Nanobody substitutions against a dinitrogenase iron-molybdenum cofactor biosynthesis protein

Target, a dinitrogenase iron-molybdenum cofactor biosynthesis protein from Paenibacillaceae (possibly one domain of it): MEFQVAVASLDGVLINQHFGKNREFLIYRIQDNGEYELAERRELAAPCQSGQHHEDALVQAAKQLQDCSFVLVARIGPGAEKILAAHGIKAFEIYDRIDRAIDRLIQYLNGIKKKQESSTS

Starting nanobody, numbered sequentially along the chain: QVQLVESGGGLVQAGGSLRLSCAASGYTSGIYWMGWYRQAPGKERELVAGINLDSGAIYYADSVKGRFTISRDNAKNTVYLQMNSLKPEDTAVYYCAAKSLLNLKYEYWGQGTQVTVSS

Predicted complex (target, then binder):
């Protein structure tokens, strides 16, 4: 078992939700052989207070996703992206089917691994 | 794969300062995030400060903002936690952690260093 990806989707088919407004994430577990499975449907606790610190709500969301290395969302603002990055979570904006988006993520990561392996002296 | 070694802990009086170091070795080129956690007896481990090594984005827990500073030394693959104005409630074991894209594990942990702040 290699890493987890949080996917912002309401219908379980499309990545179609904005980070920060979405409380439900599908958590996929991806193995190093490229196989993956839906591990969890996670509902994040929302700050219930209108007019409260928006940044604190984003920090709480990032904390609840700290077991994930990546977040796939249709849209994310630069403030939220920085908060996720500070928590060790890489966010990708993608509006696509979940299966295709995860396949593209795996291809991206395999490309990085090949580059780093070939750069050793 | 990746080894993390913390140093710099110890006993200090309230109001004092300590500087923690975390040196990363092994296959470090995939590390994109490093951070400091702490755990006091009977409490859950909490993230104190984190830094994204690609973007430079930094997080501090509210309890340490303005007192602690995380920084890094790219030449030595080392991150630091400068802890100023220490309080007894900062007493904990401090752990360095790293996240990597390229290793068999995505998270690596140091063995921890004790920080004790006396009143």
């Amino acid at each position: 078992m290699e890493f987890q990806v949080a996917v912002a989707s309401l219908d379980g088919v499309l990545i179609n939700q904005h980070f920060g407004k979405n409380r439900e994430f599908l958590i996929y577990r991806i193995q190093d052989n490229g196989e993956y499975e839906l591990a969890e449907r996670r509902e994040l606790a929302a700050p219930c207070q209108s007019g409260q610190h928006h940044e604190d709500a984003l920090v709480q969301a990032a904390k609840q996703l700290q077991d994930c290395s990546f977040v796939l969302v249709a849209r994310i603002g630069p403030g939220a992206e920085k908060i996720l990055a500070a928590h060790g979570i890489k966010a990708f904006e993608i509006y696509d089917r979940i299966d295709r988006a995860i396949d593209r993520l795996i291809q991206y990561l395999n490309g990085i691994k090949k580059k780093q392996e070939s750069s050793t002296s | 794969q990746v080894q993390l070694v913390e140093s710099g802990g110890g006993l200090v009086q309230a109001g004092g300062s300590l500087r923690l170091s975390c040196a990363a070795s092994g296959y470090t080129s995939g590390i994109y995030w490093m951070g400091w956690y702490r755990q006091a007896p009977g409490k859950e481990r909490e993230l104190v400060a984190g830094i994204n090594l690609d973007s430079g984005a930094i997080y501090y827990a509210d309890s340490v903002k303005g007192r602690f500073t995380i920084s890094r030394d790219n030449a030595k693959n080392t991150v630091y936690l400068q802890m100023n104005s220490l309080k007894p409630e900062d007493t904990a074991v401090y752990y360095c952690a790293a996240k990597s894209l390229l290793n068999l594990k995505y998270e690596y942990w140091g063995q921890g260093t004790q920080v004790t702040v006396s009143s």

All structures, and the effect of every substitution, were inferred from computational predictions rather than measured.

1. N52->D, in the binder's CDR2, ranked worse than the starting design. N52 had rested against target A85, and with aspartate there the complex could not be placed reliably. The two side chains are nearly the same shape, so the cost may have come from putting a negative charge beside an uncharged helix residue. The starting design remained the incumbent.

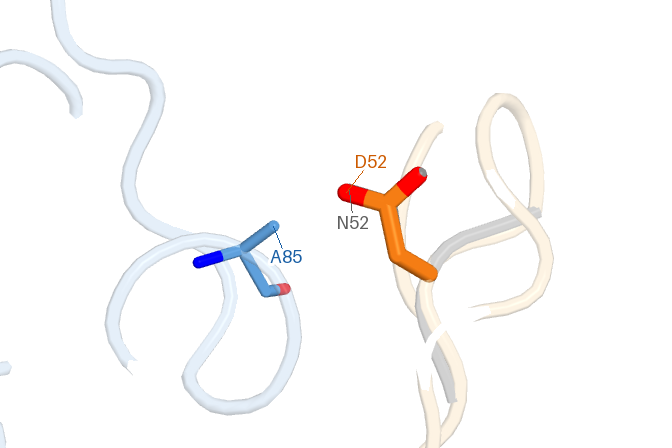
Binder N52->D beside target A85, with the old side chain in gray, the new one in orange and the target in blue. In every panel, a dashed line is a polar contact in that particular model; only those that persist from model to model count as bonds in the text.

2. Y106->S, in CDR3, came out far ahead in the prediction. The tyrosine had leaned on target F3; serine kept that contact and added a hydrogen bond to the backbone of target E2. Elsewhere, binder Y37 gained a hydrogen bond to target Q66, binder K99 bonded to the backbone of target H87, and binder A57 reached target A85, while binder Y32 left target K90. The smaller side chain may have let the whole binding face settle differently. This mutant became the incumbent.

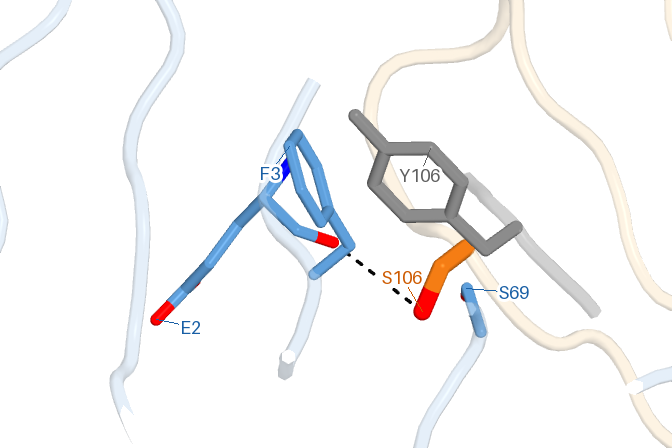
Binder Y106->S with target E2, F3 and S69.

3. N52->D, now on the S106 background, was predicted to weaken binding greatly. In the incumbent, N52 both touched target A85 and hydrogen-bonded to its backbone, whereas the mutant had no dependable binding geometry. Asparagine can donate a hydrogen bond to a backbone carbonyl and aspartate ordinarily cannot, which plausibly mattered in this background.

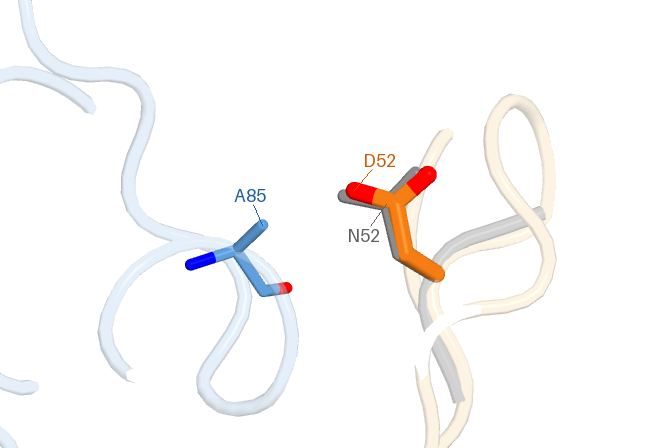
Binder N52->D next to target A85.

4. A57->M, in CDR2, ranked far worse than the incumbent. Alanine had fitted against target A85 and A86, while methionine lay against target K82 and A86. Binder Y59 also lost target V59, and binder L102 lost target Q116. The longer side chain probably shifted the binder where it approached this helix closely.

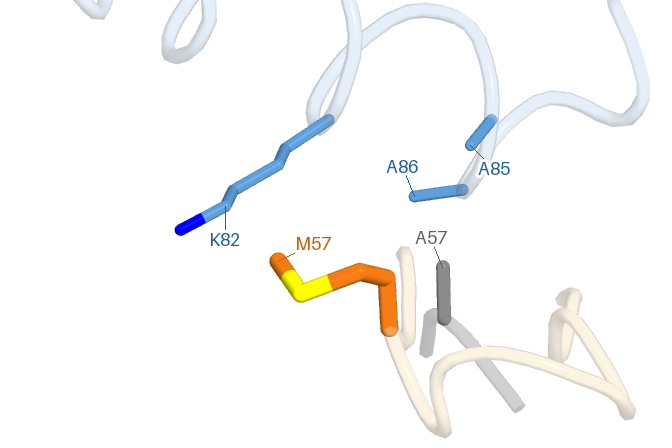
Binder A57->M with target K82, A85 and A86.

5. G30->I, in CDR1, fell far behind in the prediction. G30 had made no consistent contact with the target, and the mutant's placement was uncertain, so the contacts did not explain the result. The loop may have needed a backbone conformation that suits glycine but not a branched residue.

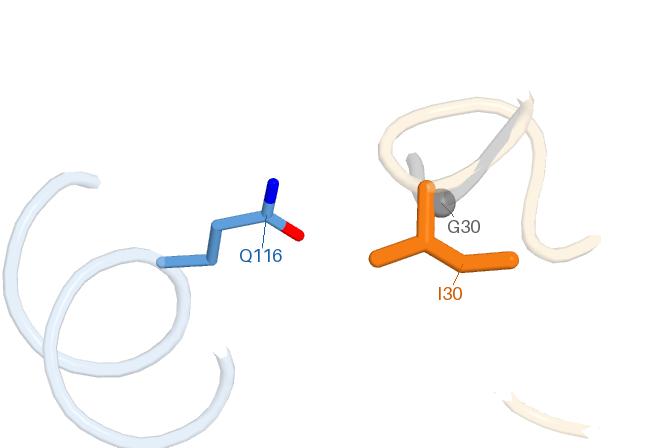
Binder G30->I with target Q116.

6. L101->R and L102->W, together in CDR3, were expected to reduce affinity sharply. L101 had packed against target F70, and L102 against target K113 and Q116; the mutant yielded no trustworthy arrangement. A charge beside the phenyl ring of F70, a bulky indole against the helix, or both could have been responsible.

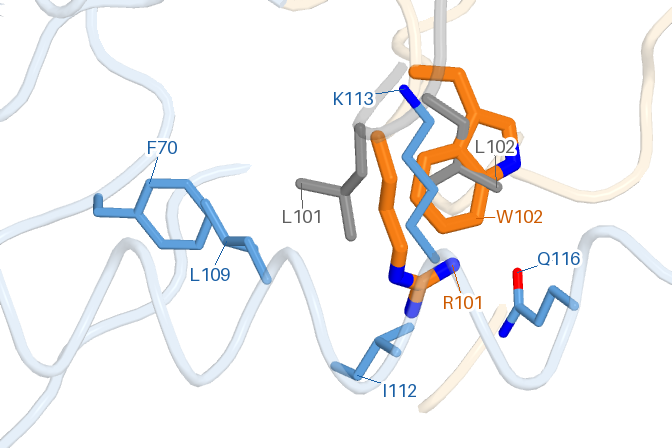
Binder L101->R and L102->W with target F70, L109, I112, K113 and Q116.

7. I58->K in CDR2, combined with L102->V in CDR3, ranked worse. Position 58 only grazed target A86 with either side chain. Valine kept the leucine's contacts with target K113 and Q116 and added I112. Binder Y32, however, gave up its packing and backbone hydrogen bond at target G88 for a bond to the backbone of target S69 and contact with K90. Binder Y37 lost its bond to target Q66, and binder A57 reached target K82. This rearrangement may have been the cost, but it could not be assigned to either substitution.

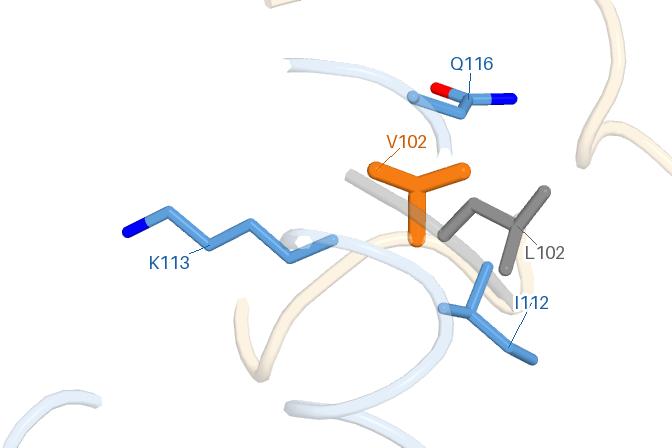
Binder L102->V with target I112, K113 and Q116.

8. Y59->W in CDR2 and N103->M in CDR3 left the mutant far behind in the prediction. Y59 had covered target V59, A86 and H87, while N103 had only brushed target M1. No reliable complex emerged afterward. The tyrosine's broader role made a poorly fitting tryptophan the likelier cause, although the pair was not separated.

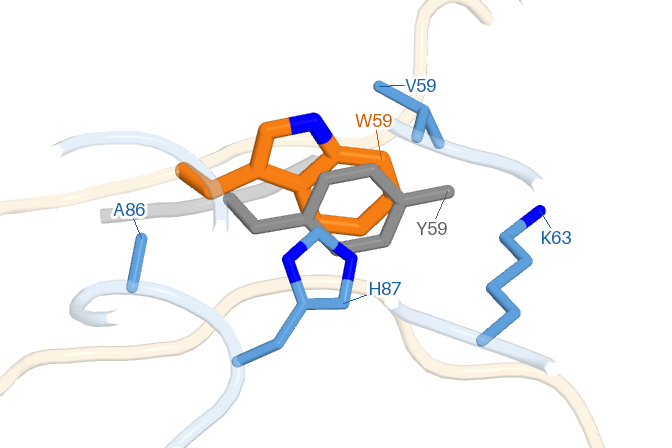
Binder Y59->W with target V59, K63, A86 and H87.

9. N52->Y ranked far worse. It removed the amide that had hydrogen-bonded to the backbone of target A85, and the binder no longer settled convincingly on the target. An aromatic ring was probably too large for a position so close to the helix.

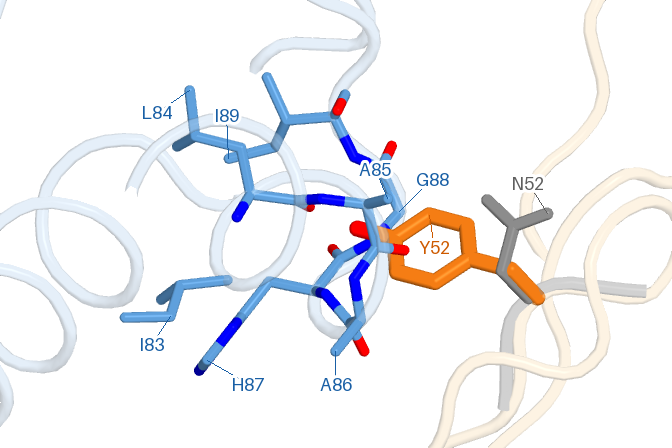
Binder N52->Y with the target stretch from I83 to I89, including A85.

10. Y32->L in CDR1, with K99->R in CDR3, was predicted to weaken binding. Y32 had touched target G88 and bonded to its backbone, whereas leucine made no lasting contact. Arginine kept the lysine's hydrogen bonds to the target backbone at Q66, C68 and G88 but not at H87. Binder Y27 gained target T120, binder L104 gained target F3, binder A57 traded target A85 for K82, and binder Y59 lost target V59. The new packing apparently did not make up for the losses around target H87 and G88.

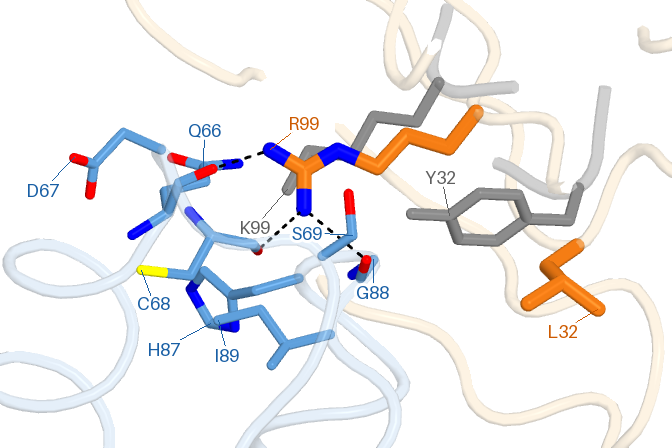
Binder Y32->L and K99->R with target Q66, C68, S69, H87 and G88.

11. G50->D, in CDR2, was expected to reduce affinity greatly. The glycine had been just within reach of target A86, and the mutant could not be positioned with confidence. There was probably little room for a side chain, especially a carboxylate that would have to shed water.

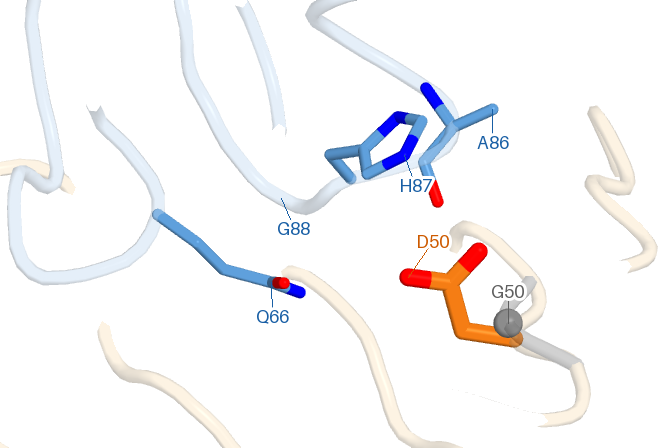
Binder G50->D with target Q66, A86, H87 and G88.

12. Y32->D in CDR1 and L104->Y in CDR3 together ranked far worse. Binder Y32 had engaged target G88 through packing and a backbone hydrogen bond, and binder L104 had skimmed target M1, E2 and D32. The mutant's geometry was too uncertain to interpret. Losing one ring and having to accommodate another were both plausible costs.

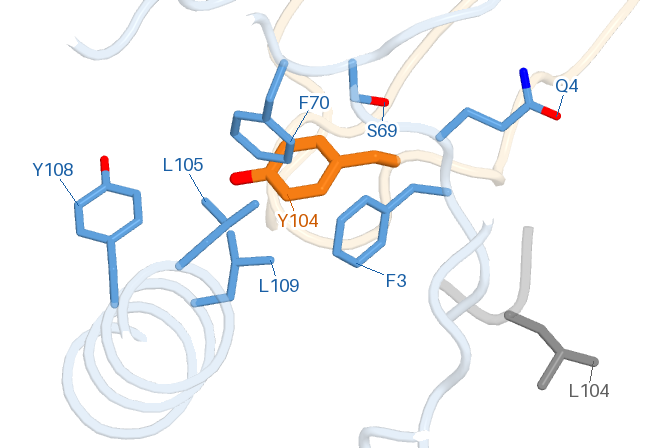
Binder L104->Y with target F3, S69, F70, Y108 and L109.

13. N52->D in CDR2, paired with E107->M in CDR3, came out far ahead in the prediction. D52 still touched target A85 but lacked the backbone hydrogen bond, and position 107 had no consistent target contact before or after. Binder Y32 and L101 both gained target K90, and binder A57 moved from target A85 to K82, while binder Y37 and K99 lost their hydrogen bonds to target Q66. This mutant differed from mutant 3 only by E107->M, so that substitution made the difference when D52 was present, though it was never tried alone. Direct contacts did not explain why; removing the glutamate may have offset the added negative charge or altered how CDR3 sat. Both substitutions were carried into the new incumbent.

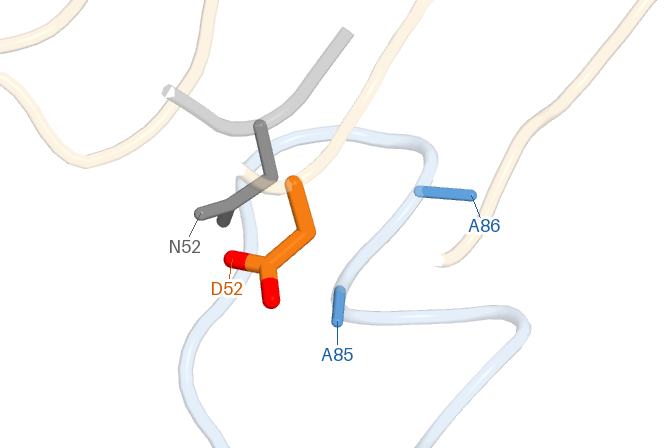
Binder N52->D with target A85 and A86.

14. L102->R and L104->I, both in CDR3, ranked worse than the new incumbent. L102 had spanned target I112, K113 and Q116, but arginine retained only Q116. L104 by now lay among target M1, F3, F70 and L109; isoleucine kept all but M1, and its backbone hydrogen-bonded to target S69. Binder K105 also gained target E2. Reduced nonpolar packing at position 102, with a positive charge brought near target K113, seemed the likelier cost, but neither substitution was isolated.

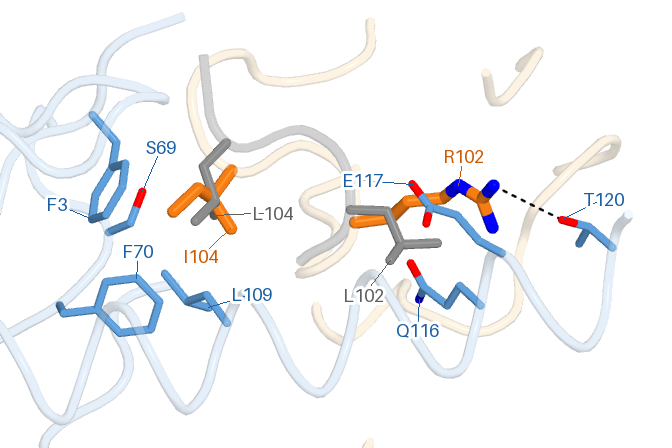
Binder L102->R and L104->I with target F3, S69, F70, L109 and Q116.

15. N103->Y, in CDR3, came out about level in the prediction. The asparagine had hardly reached target M1, and the tyrosine lay against target K113. Binder L47 gained target H87, and binder K99 gained a hydrogen bond to the backbone of target C68. The position evidently had room for a ring, but the added contacts brought no clear benefit and the incumbent was kept.

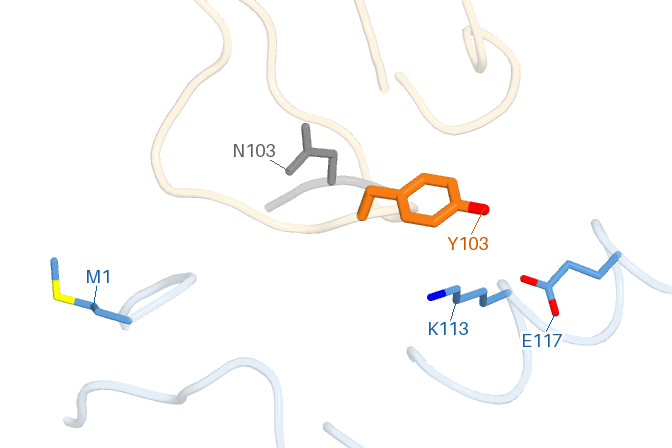
Binder N103->Y with target M1, K113 and E117.

16. Y32->D, this time alone, was predicted to weaken binding. The tyrosine had lain across target G88 and K90. Aspartate kept contact with K90 and formed a salt bridge to it but lost G88, while binder L47 gained target H87. The ring's coverage seemed to be worth more than the charge pair, perhaps because binder D54 already supplied that lysine with a partner.

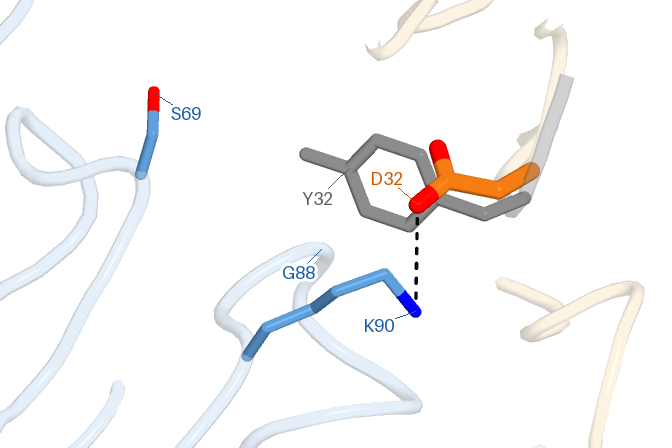
Binder Y32->D with target S69, G88 and K90.

17. Y27->I, in CDR1, left the expected affinity essentially unchanged. The tyrosine had made only glancing contact with target Q116 and T120, and isoleucine packed against Q116. This position probably lay too near the rim for that contact to matter, and the substitution was not kept.

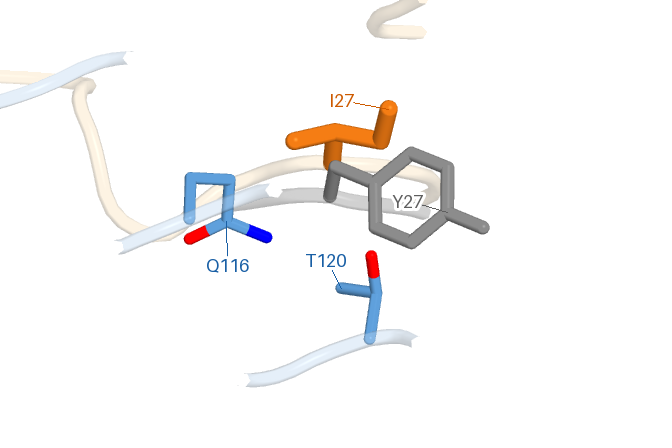
Binder Y27->I with target Q116 and T120.

18. K105->H, in CDR3, ranked about the same as the incumbent. Histidine preserved the lysine's contact with target M1 and added E2, suggesting that the target's N-terminus had no particular need for a lysine there. The incumbent stood.

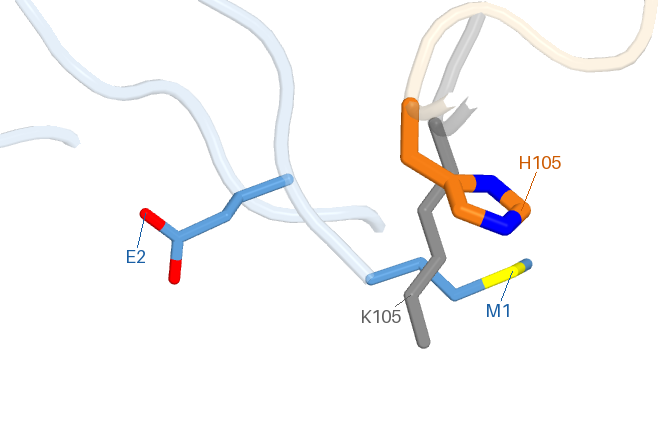
Binder K105->H with target M1 and E2.

The best design overall was mutant 13, carrying N52->D, Y106->S and E107->M. It ranked far better than the starting design, and its interface was predicted with moderate confidence.

Final sequence: QVQLVESGGGLVQAGGSLRLSCAASGYTSGIYWMGWYRQAPGKERELVAGIDLDSGAIYYADSVKGRFTISRDNAKNTVYLQMNSLKPEDTAVYYCAAKSLLNLKSMYWGQGTQVTVSS

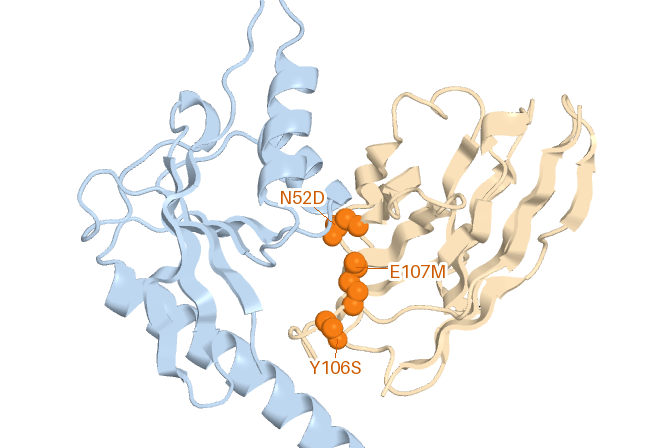
The whole final complex, with the target in pale blue, the binder in pale orange and the side chains from N52->D, Y106->S and E107->M as orange spheres.

The predictions favored a binder that covered two neighboring target surfaces. On the first, leucines in CDR3 supplied nonpolar packing: L101 against target F70, K90 and I112, L102 against target I112, K113 and Q116, and L104 against target M1, F3, F70 and L109. Every mutant that altered one of these leucines fell behind, although each carried two substitutions. On the second, aromatic binder residues covered the end of a helix and the residues after it: Y59 on target A86 and H87, W33 on target H87 and G88, and Y32 on target G88 and K90. Hydrogen bonds ran from binder W33 and K99 to the target backbone at A86 and G88, respectively, from binder Y59 to target K63, and from binder S29 to target Q116. Binder D54 formed a salt bridge with target K90.

Around these contacts, the predictions favored small binder residues: glycine at 30 and 50, alanine at 57 and serine at 106. They disfavored added bulk at 30, 52 and 57, and aspartate at 32 or 50. Aspartate at 52 was favored only alongside methionine at 107. Binder positions 27, 103 and 105 tolerated the substitutions tried but gained nothing from them, so an extra contact alone was not enough to improve predicted binding.